User: The target is a GPP34 family phosphoprotein from Rhodococcus rhodnii.

Target sequence: MAATPTLAEDLLLLLFDPRSGTIAGEGTLFYTLGGAILAELARSGKVTVEGRRVATADTTPPADPFLAEQWERIGARPRSVQTVIAEVGPRLRAPVLDRLVERGDIRLTAISRG

Starting nanobody, with each chain numbered sequentially: QVQLVESGGGSVQPGGSLRLSCVVSGYTSRILIMGWFRQVPGKGLEWVSGIFTEIDITYYADSVKGRFTISQDNAKNTVYLQMNSLKPEDTAMYYCAAPLLDEETGSARSYWGKGTQVTVSS

Backbone model:
């Protein structure tokens, strides 16, 4: 069974232009990818989002190691969504692109310096 | 089959307003992420705005902040883009798009509408 892609991977692939190797909205990418991580964790019940605050809601980490790493960084103490995105999002570009390369959806040589 | 259909484009004078709609059909799961993009002929695709439905977060390109508002109506599987204080530089073909999984390949697949033209001129 093929692994289920994360929302962050799907979103980055949507933004990727294979002809130029560039990413649409590069300047706000941290917010885009950070939001995608939070949206996925919320849908799976791993975090709660209430009143623009987020905290981990389940003591069992997500099965996907990439999601588990981000879940750990969010923590159980409620913090603003904007703060969490600012902490999680800036580090997501490279690993999300790496996962797309591993899936065969993009080629490493097609990636433009961003 | 999944379809995204934009509507609400048209011609307006500078300072005017338009409201774009993107209706999603043929997809029974809830759309988690939706984006608006625009393109001027001969130029690259520009991201405009996005919405994360589960966490109720909206975000915008700097060029449209304060003038455009993205919103959703989950009951109608519809996402809107309210465009106020329009400028000639907002003239473009506007597209909505969403990433969805292709269950056959396990790969992400982008679904795009056909676009709706917005023209801002005096």
């Amino acid at each position: 069974m093929a692994a289920t892609p994360t929302l962050a991977e799907d979103l980055l692939l949507l933004l990727f232009d294979p002809r130029s190797g560039t990413i649409a909205g590069e300047g706000t990418l941290f917010y885009t990818l950070g939001g995608a991580i939070l949206a996925e964790l919320a849908r799976s019940g791993k975090v709660t989002v209430e009143g623009r605050r987020v905290a981990t809601a389940d003591t069992t980490p997500p099965a996907d190691p990439f999601l588990a790493e981000q879940w750990e960084r969010i923590g159980a103490r409620p913090r603003s969504v904007q703060t969490v995105i600012a902490e999680v999002g800036p580090r997501l570009r490279a690993p999300v692109l790496d996962r797309l390369v591993e899936r065969g959806d993009i080629r490493l040589t097609a990636i433009s310096r961003g | 089959q999944v379809q995204l259909v934009e509507s609400g484009g048209g011609s307006v004078q500078p300072g005017g307003s338009l409201r774009l709609s993107c209706v999603v059909s043929g997809y029974t799961s809830r759309i988690l992420i939706m984006g608006w993009f625009r393109q001027v002929p001969g130029k690259g695709l520009e991201w405009v705005s996005g919405i994360f439905t589960e966490i109720d977060i909206t975000y915008y390109a700097d060029s449209v902040k304060g003038r455009f508002t993205i919103s959703q109506d989950n009951a109608k599987n519809t996402v809107y883009l309210q465009m106020n204080s329009l400028k000639p530089e907002d003239t473009a073909m506007y597209y909505c798009a969403a990433p969805l999984l292709d269950e056959e390949t396990g790969s992400a697949r982008s679904y795009w509408g056909k676009g709706t033209q917005v023209t801002v001129s005096s």

All structures and outcomes here are computed predictions, not experimental measurements.

The binder's Glu54 in CDR2 forms a salt bridge with target Arg43, while Ser107 in CDR3 has no consistent contact. Could E54Q/S107Y weaken the interaction?

Model: Yes, it is predicted to, so the starting design remains the incumbent. The variant has no reliable modelled pose. Neutralizing the partner of target Arg43 is a plausible cost, but the tyrosine may also contribute.

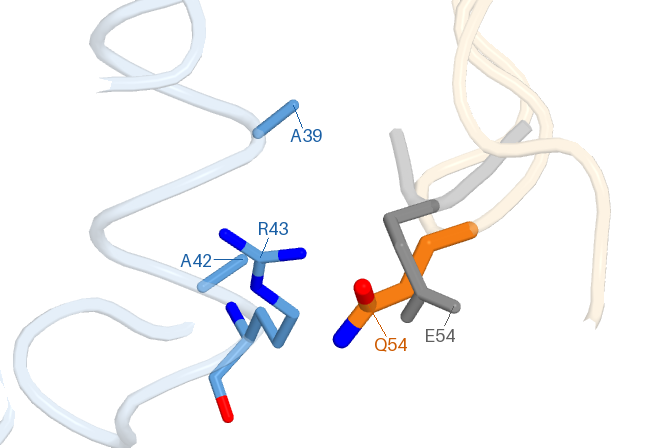
E54Q near target Ala39, Ala42 and Arg43, with the old side chain gray, the new one orange and target residues blue. Dashes in these pictures mark polar contacts in a single prediction; the text follows the consensus of the predictions, so the two can differ.

User: Binder Tyr59 lies against target Tyr31 and Thr32, hydrogen bonding to the latter. Does Y59G leave the target bound more firmly?

Model: No, less firmly in the prediction, and the binder's placement becomes uncertain. Glycine removes the whole side chain and loosens the backbone, either of which could hurt.

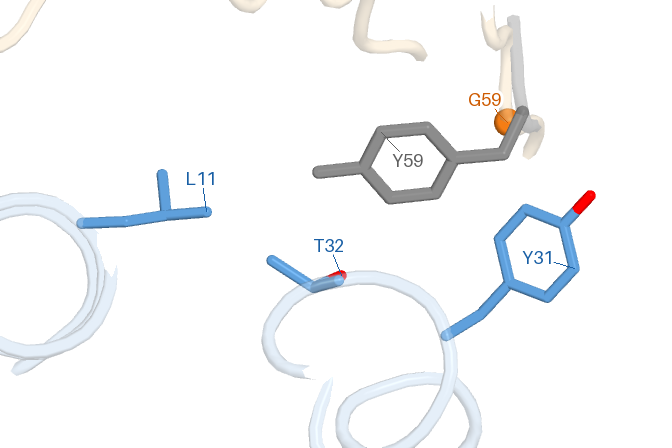
Y59G laid onto the earlier pose, beside target Leu11, Tyr31 and Thr32.

User: Binder Phe52 covers target Leu11, Thr32, Gly35 and Ala36, and binder Pro99 meets target Asp10, Leu11 and Leu14. Suppose F52V/P99V is introduced. What happens to binding?

Model: It is expected to weaken, and no dependable pose emerges. Valine may be too small to replace the ring against these helices, though the pair does not separate the two mutations.

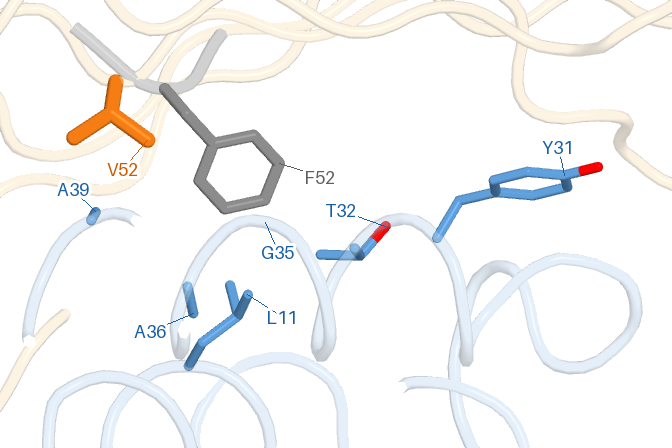
F52V beside target Leu11, Thr32, Gly35 and Ala36.

User: Suppose someone swaps in F52Y/Y59P/P99Y/G106L, changing three of those packing residues plus binder Gly106, which grazes target Pro5. Is that an upgrade?

Model: No, a predicted downgrade, with no trustworthy pose. Proline could distort the binder's strand and the tyrosines could crowd the interface, but no single mutation can be blamed.

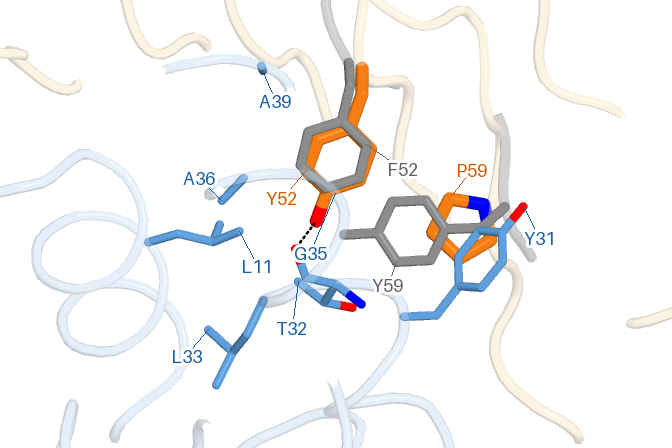
F52Y and Y59P near target Leu11, Tyr31, Thr32 and Gly35.

User: Binder Asp56 has no regular partner, and Tyr59 still contacts target Tyr31 and Thr32. True or false: D56E/Y59V makes a weaker binder.

Model: False, it is predicted to be stronger and becomes the incumbent. Glu56 makes a backbone hydrogen bond with target Arg52, and Val59 keeps contact with target Tyr31. The binder's framework Trp47 gains target Leu15 and Thr32, while its Ile33 loses target Leu11. The tyrosine's hydrogen bond appears dispensable, although either mutation could supply the gain.

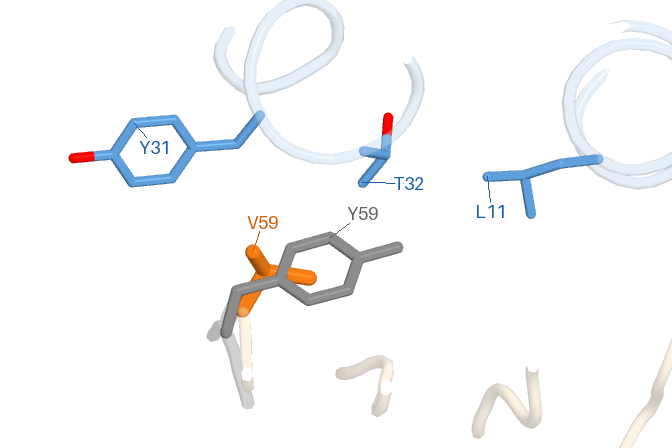
Y59V beside target Leu11, Tyr31 and Thr32.

User: Binder Phe52 still rests on target Leu11, Thr32, Gly35 and Ala36. If F52L goes in, is the complex more or less stable?

Model: Far less stable, as modelled, and without a reliable pose. Since leucine is also hydrophobic, this site probably depends on side-chain shape as well.

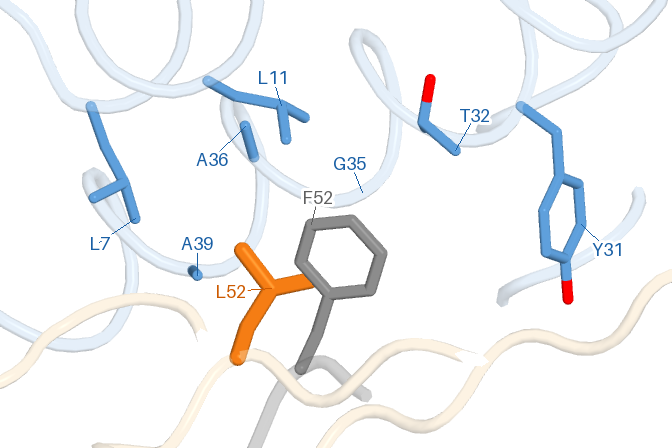
F52L among target Leu11, Thr32, Gly35 and Ala36.

User: Binder Ile55 nestles against target Gly35, Leu38 and Val49, and binder Glu56 has that backbone hydrogen bond. Could I55G/E56G weaken the interaction?

Model: Yes, predicted binding falls sharply, and the binder cannot be placed with confidence. Two adjacent glycines probably make CDR2 floppier while stripping away a hydrophobic anchor.

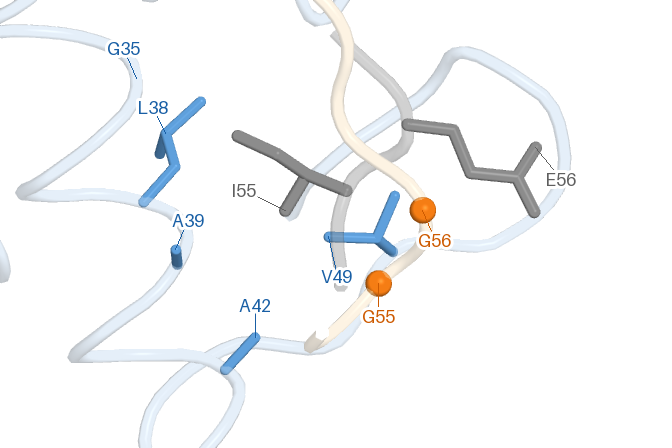
I55G and E56G near target Gly35, Leu38 and Val49.

User: Back at binder Phe52, on the patch around target Gly35, I'm curious whether F52I holds the target more firmly than the incumbent does.

Model: Yes, more firmly by prediction, so F52I is carried forward. Ile52 touches only target Thr32 and Gly35, but binder Leu32, Ile33 and Leu101 gain target Ala39, Leu11 and Glu40, respectively. Isoleucine branches closer to the backbone than leucine or phenylalanine, and that shape may let its neighbours settle in.

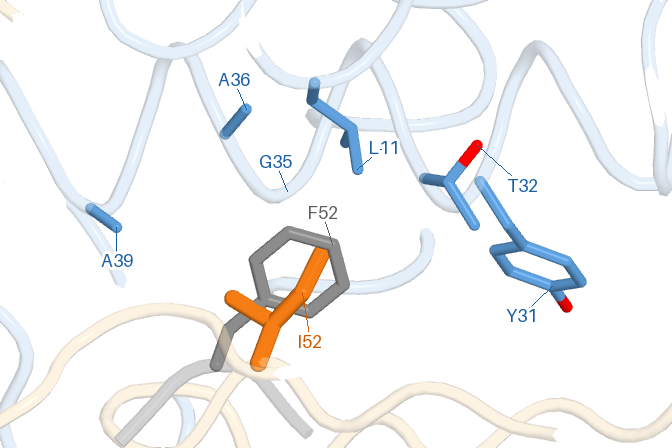
F52I beside target Leu11, Thr32 and Gly35.

User: Binder Ile57 touches target Tyr31, while binder Thr58 lacks a steady contact. In CDR3, Pro99 meets target Leu7, Asp10, Leu11 and Leu14, and Ala108 lies along target Pro5, Thr6, Leu7 and Asp10, with a backbone hydrogen bond to that proline. Suppose I57L/T58E/P99V/A108R is introduced. What happens?

Model: Binding is expected to improve, making this the incumbent. Arg108 forms a salt bridge with target Asp10 and hydrogen bonds to the backbone of target Pro5. Leu57 spans target Tyr31 and Ile85, Glu58 brushes that tyrosine, and Val99 keeps only target Asp10. The charge pair and longer hydrophobic reach may both help, but neither is isolated.

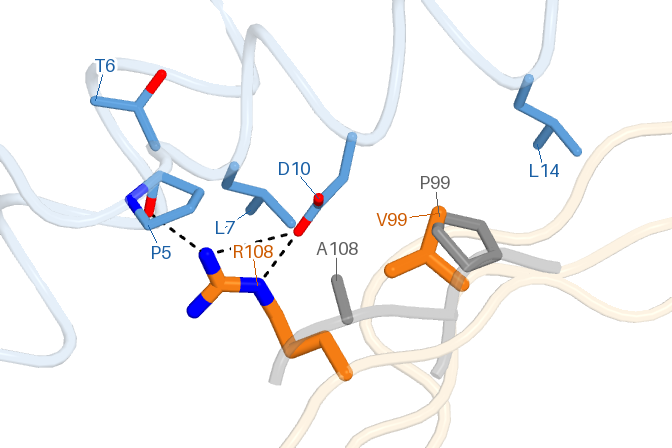
A108R and P99V near target Pro5, Leu7 and Asp10, with the old binder laid onto the new pose.

User: Binder Ile52 now contacts target Thr32 and Gly35, and Val99 contacts target Asp10. Is swapping in I52F/V99A an upgrade?

Model: No, a large predicted downgrade. Phe52 reaches target Leu7, Gly35, Ala36 and Ala39, while Ala99 only skims target Leu14. The binder shifts, and its Leu32 and Ile33 both lose target Leu7. The ring may displace CDR1, while alanine may leave a gap.

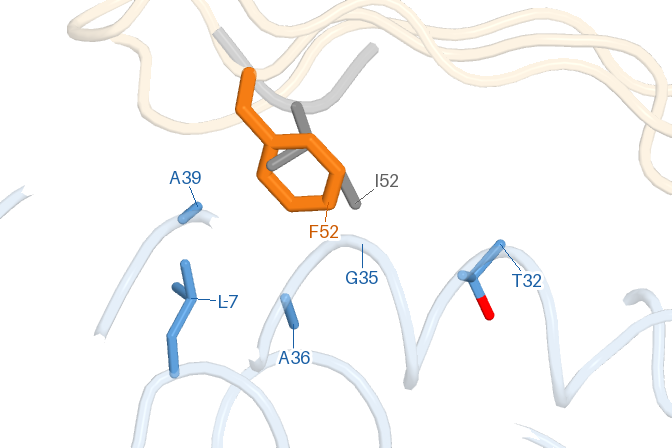
I52F among target Leu7, Gly35, Ala36 and Ala39.

User: Binder Ala97 sits against target Leu14, and Ser110 lightly touches target Asp10 and Leu14. True or false: A97L/S110R makes a weaker binder.

Model: True, much weaker in the prediction. Both new side chains contact target Leu14, but binder Trp112 loses it, and Val99 loses target Asp10. Binder Arg108 also comes near target Arg43. Crowding and charge repulsion are plausible causes.

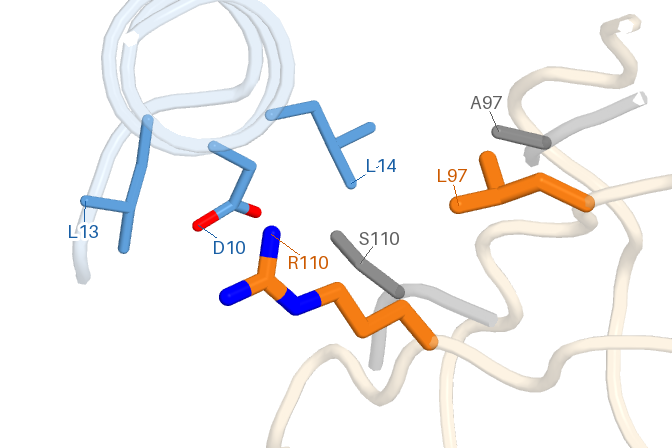
S110R and A97L beside target Asp10, Leu13 and Leu14.

User: Binder Leu57 bridges target Tyr31 and Ile85, and Leu101 grazes target Arg43. With L57F/L101V, is the complex more or less stable?

Model: Far less stable, as computed. Phe57 keeps both partners and adds target Val81, while Val101 still grazes target Arg43. Binder Glu103 gains a salt bridge to that arginine, and Trp47 loses target Leu15. These contacts do not explain so large a drop.

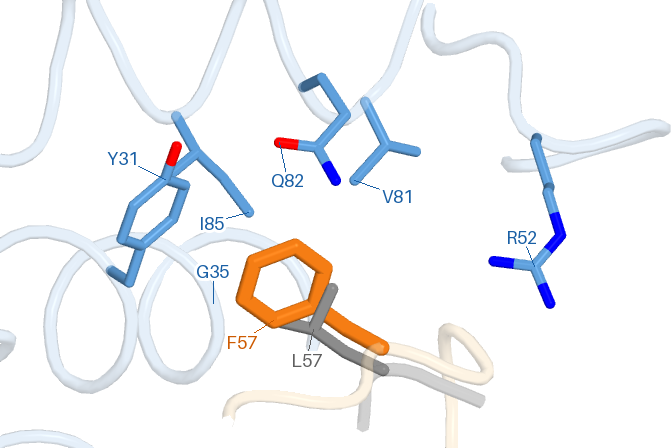
L57F beside target Tyr31, Val81 and Ile85.

User: Binder Leu32 contacts target Leu7 and Arg43. Could L32I/L57R/L101N/S110R, which also replaces both leucines just discussed and the serine near target Leu14, weaken the interaction?

Model: Yes, it is predicted to weaken greatly. In a shifted pose, Ile32 meets target Asp10, Arg57 scarcely reaches target Gly35, and Asn101 has no lasting contact. Arg110 hydrogen bonds to the backbone of target Leu14 and Phe16, which apparently cannot offset the lost hydrophobic packing.

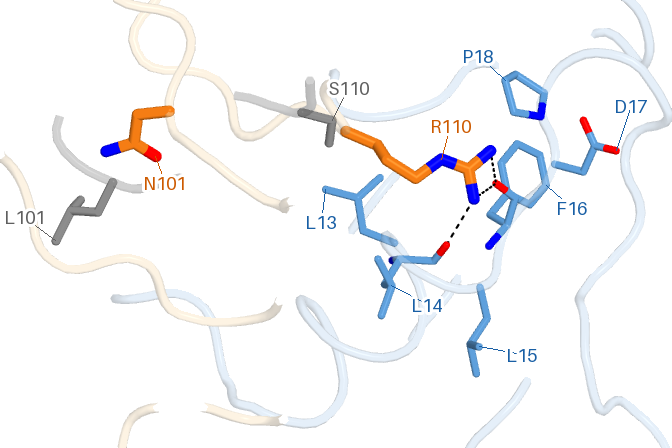
S110R and L101N with target Leu14, Leu15 and Phe16, the old binder laid onto the new pose.

User: Binder Leu57, Val59 and, marginally, Glu58 all touch target Tyr31, while Leu101 skims target Arg43. Does L57R/E58R/V59T/L101V leave the target bound more firmly?

Model: No, far less firmly by prediction, with no convincing pose. The mutations make a hydrophobic contact surface more polar, and the two arginines might also be repelled by target Arg52.

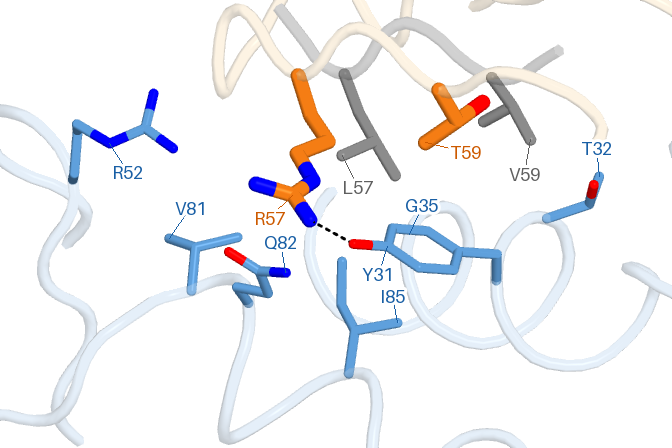
L57R and V59T near target Tyr31, Thr32, Arg52 and Ile85.

User: Binder Ile52 meets target Thr32 and Gly35, and Ile55 covers target Gly35, Leu38, Ala39 and Val49. In CDR3, Leu101 brushes target Arg43 and Arg108 pairs with target Asp10. Suppose I52F/I55V/L101F/R108L goes in. What happens?

Model: Binding is expected to weaken severely. Phe52 spreads across more of the target, but the pose moves and CDR1 again loses target Leu7. Val55 retains only target Ala39, Phe101 hardly touches target Arg43, and Leu108 meets target Leu7 and Asp10 without a polar bond. Several losses probably add up.

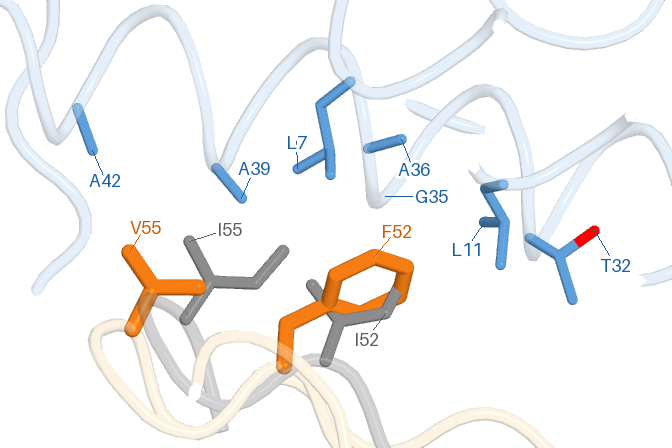
I52F and I55V near target Leu7, Leu11, Gly35 and Ala39.

User: Binder Ile33 leans on target Leu7 and Leu11, and Leu57 on target Tyr31 and Ile85. Suppose someone swaps in I33T/L57I. Is that an upgrade?

Model: No, a steep predicted downgrade, leaving the pose uncertain. Threonine brings a smaller, polar side chain to the target's leucines, and isoleucine may fit binder position 57 poorly. Either could be responsible.

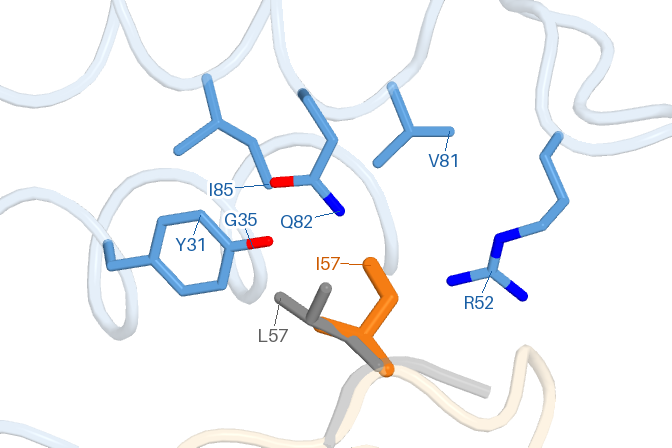
L57I laid onto the earlier pose, near target Tyr31, Val81 and Ile85.

User: Binder Ile33 still touches those leucines, and Arg108 bonds to target Asp10 and the Pro5 backbone. True or false: I33Y/R108N makes a weaker binder.

Model: False, it is predicted to be stronger and takes over as incumbent. Tyr33 lies against target Leu11 and Leu14, and Asn108 hydrogen bonds to target Asp10. Binder Arg30, Phe37 and Ile52 gain packing with target Arg43, Leu14 and Leu11, respectively, while Val59 loses target Thr32 and Val99 loses target Asp10. The ring may fill the leucine patch better, and a neutral hydrogen bond seems sufficient at the aspartate, though their separate effects are unknown.

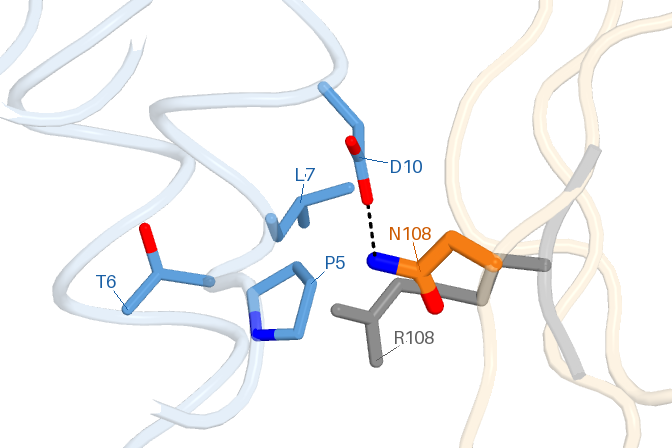
R108N beside target Pro5, Thr6, Leu7 and Asp10.

User: Which design is best overall?

Model: The one carrying I33Y/F52I/D56E/I57L/T58E/Y59V/P99V/A108N. It is predicted to bind far better than the start, with a confidently modelled interface.

Final sequence: QVQLVESGGGSVQPGGSLRLSCVVSGYTSRILYMGWFRQVPGKGLEWVSGIITEIELEVYADSVKGRFTISQDNAKNTVYLQMNSLKPEDTAMYYCAAVLLDEETGSNRSYWGKGTQVTVSS

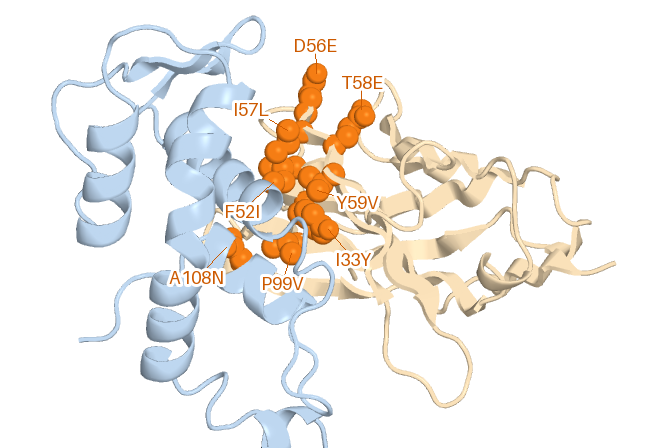
The final complex, with the target pale blue, the binder pale orange and side chains that differ from the start as orange spheres.

User: What does this target want from a binder?

Model: The predictions favor closely fitted hydrophobic side chains over its helices. Target Leu7, Leu11, Leu14 and Leu15 are covered by binder Leu32, aromatic Tyr33, small Ala97 and Val99, and framework Phe37, Trp47 and Trp112. In CDR2, they favor isoleucines at 52 and 55 around target Gly35, with aliphatic Leu57 and Val59 on target Tyr31. Binder position 108 suits a hydrogen-bond donor for target Asp10, and Glu54 stays beside target Arg43.

They disfavor leucine or a ring at binder position 52, and glycine at 59. Less certainly, because those mutations come in groups, they disfavor glycines at 55 and 56, arginine at 57, threonine at 33, and added bulk at 97 and 110. New contacts that come at the expense of packing on the target's leucines often accompany weaker predicted binding.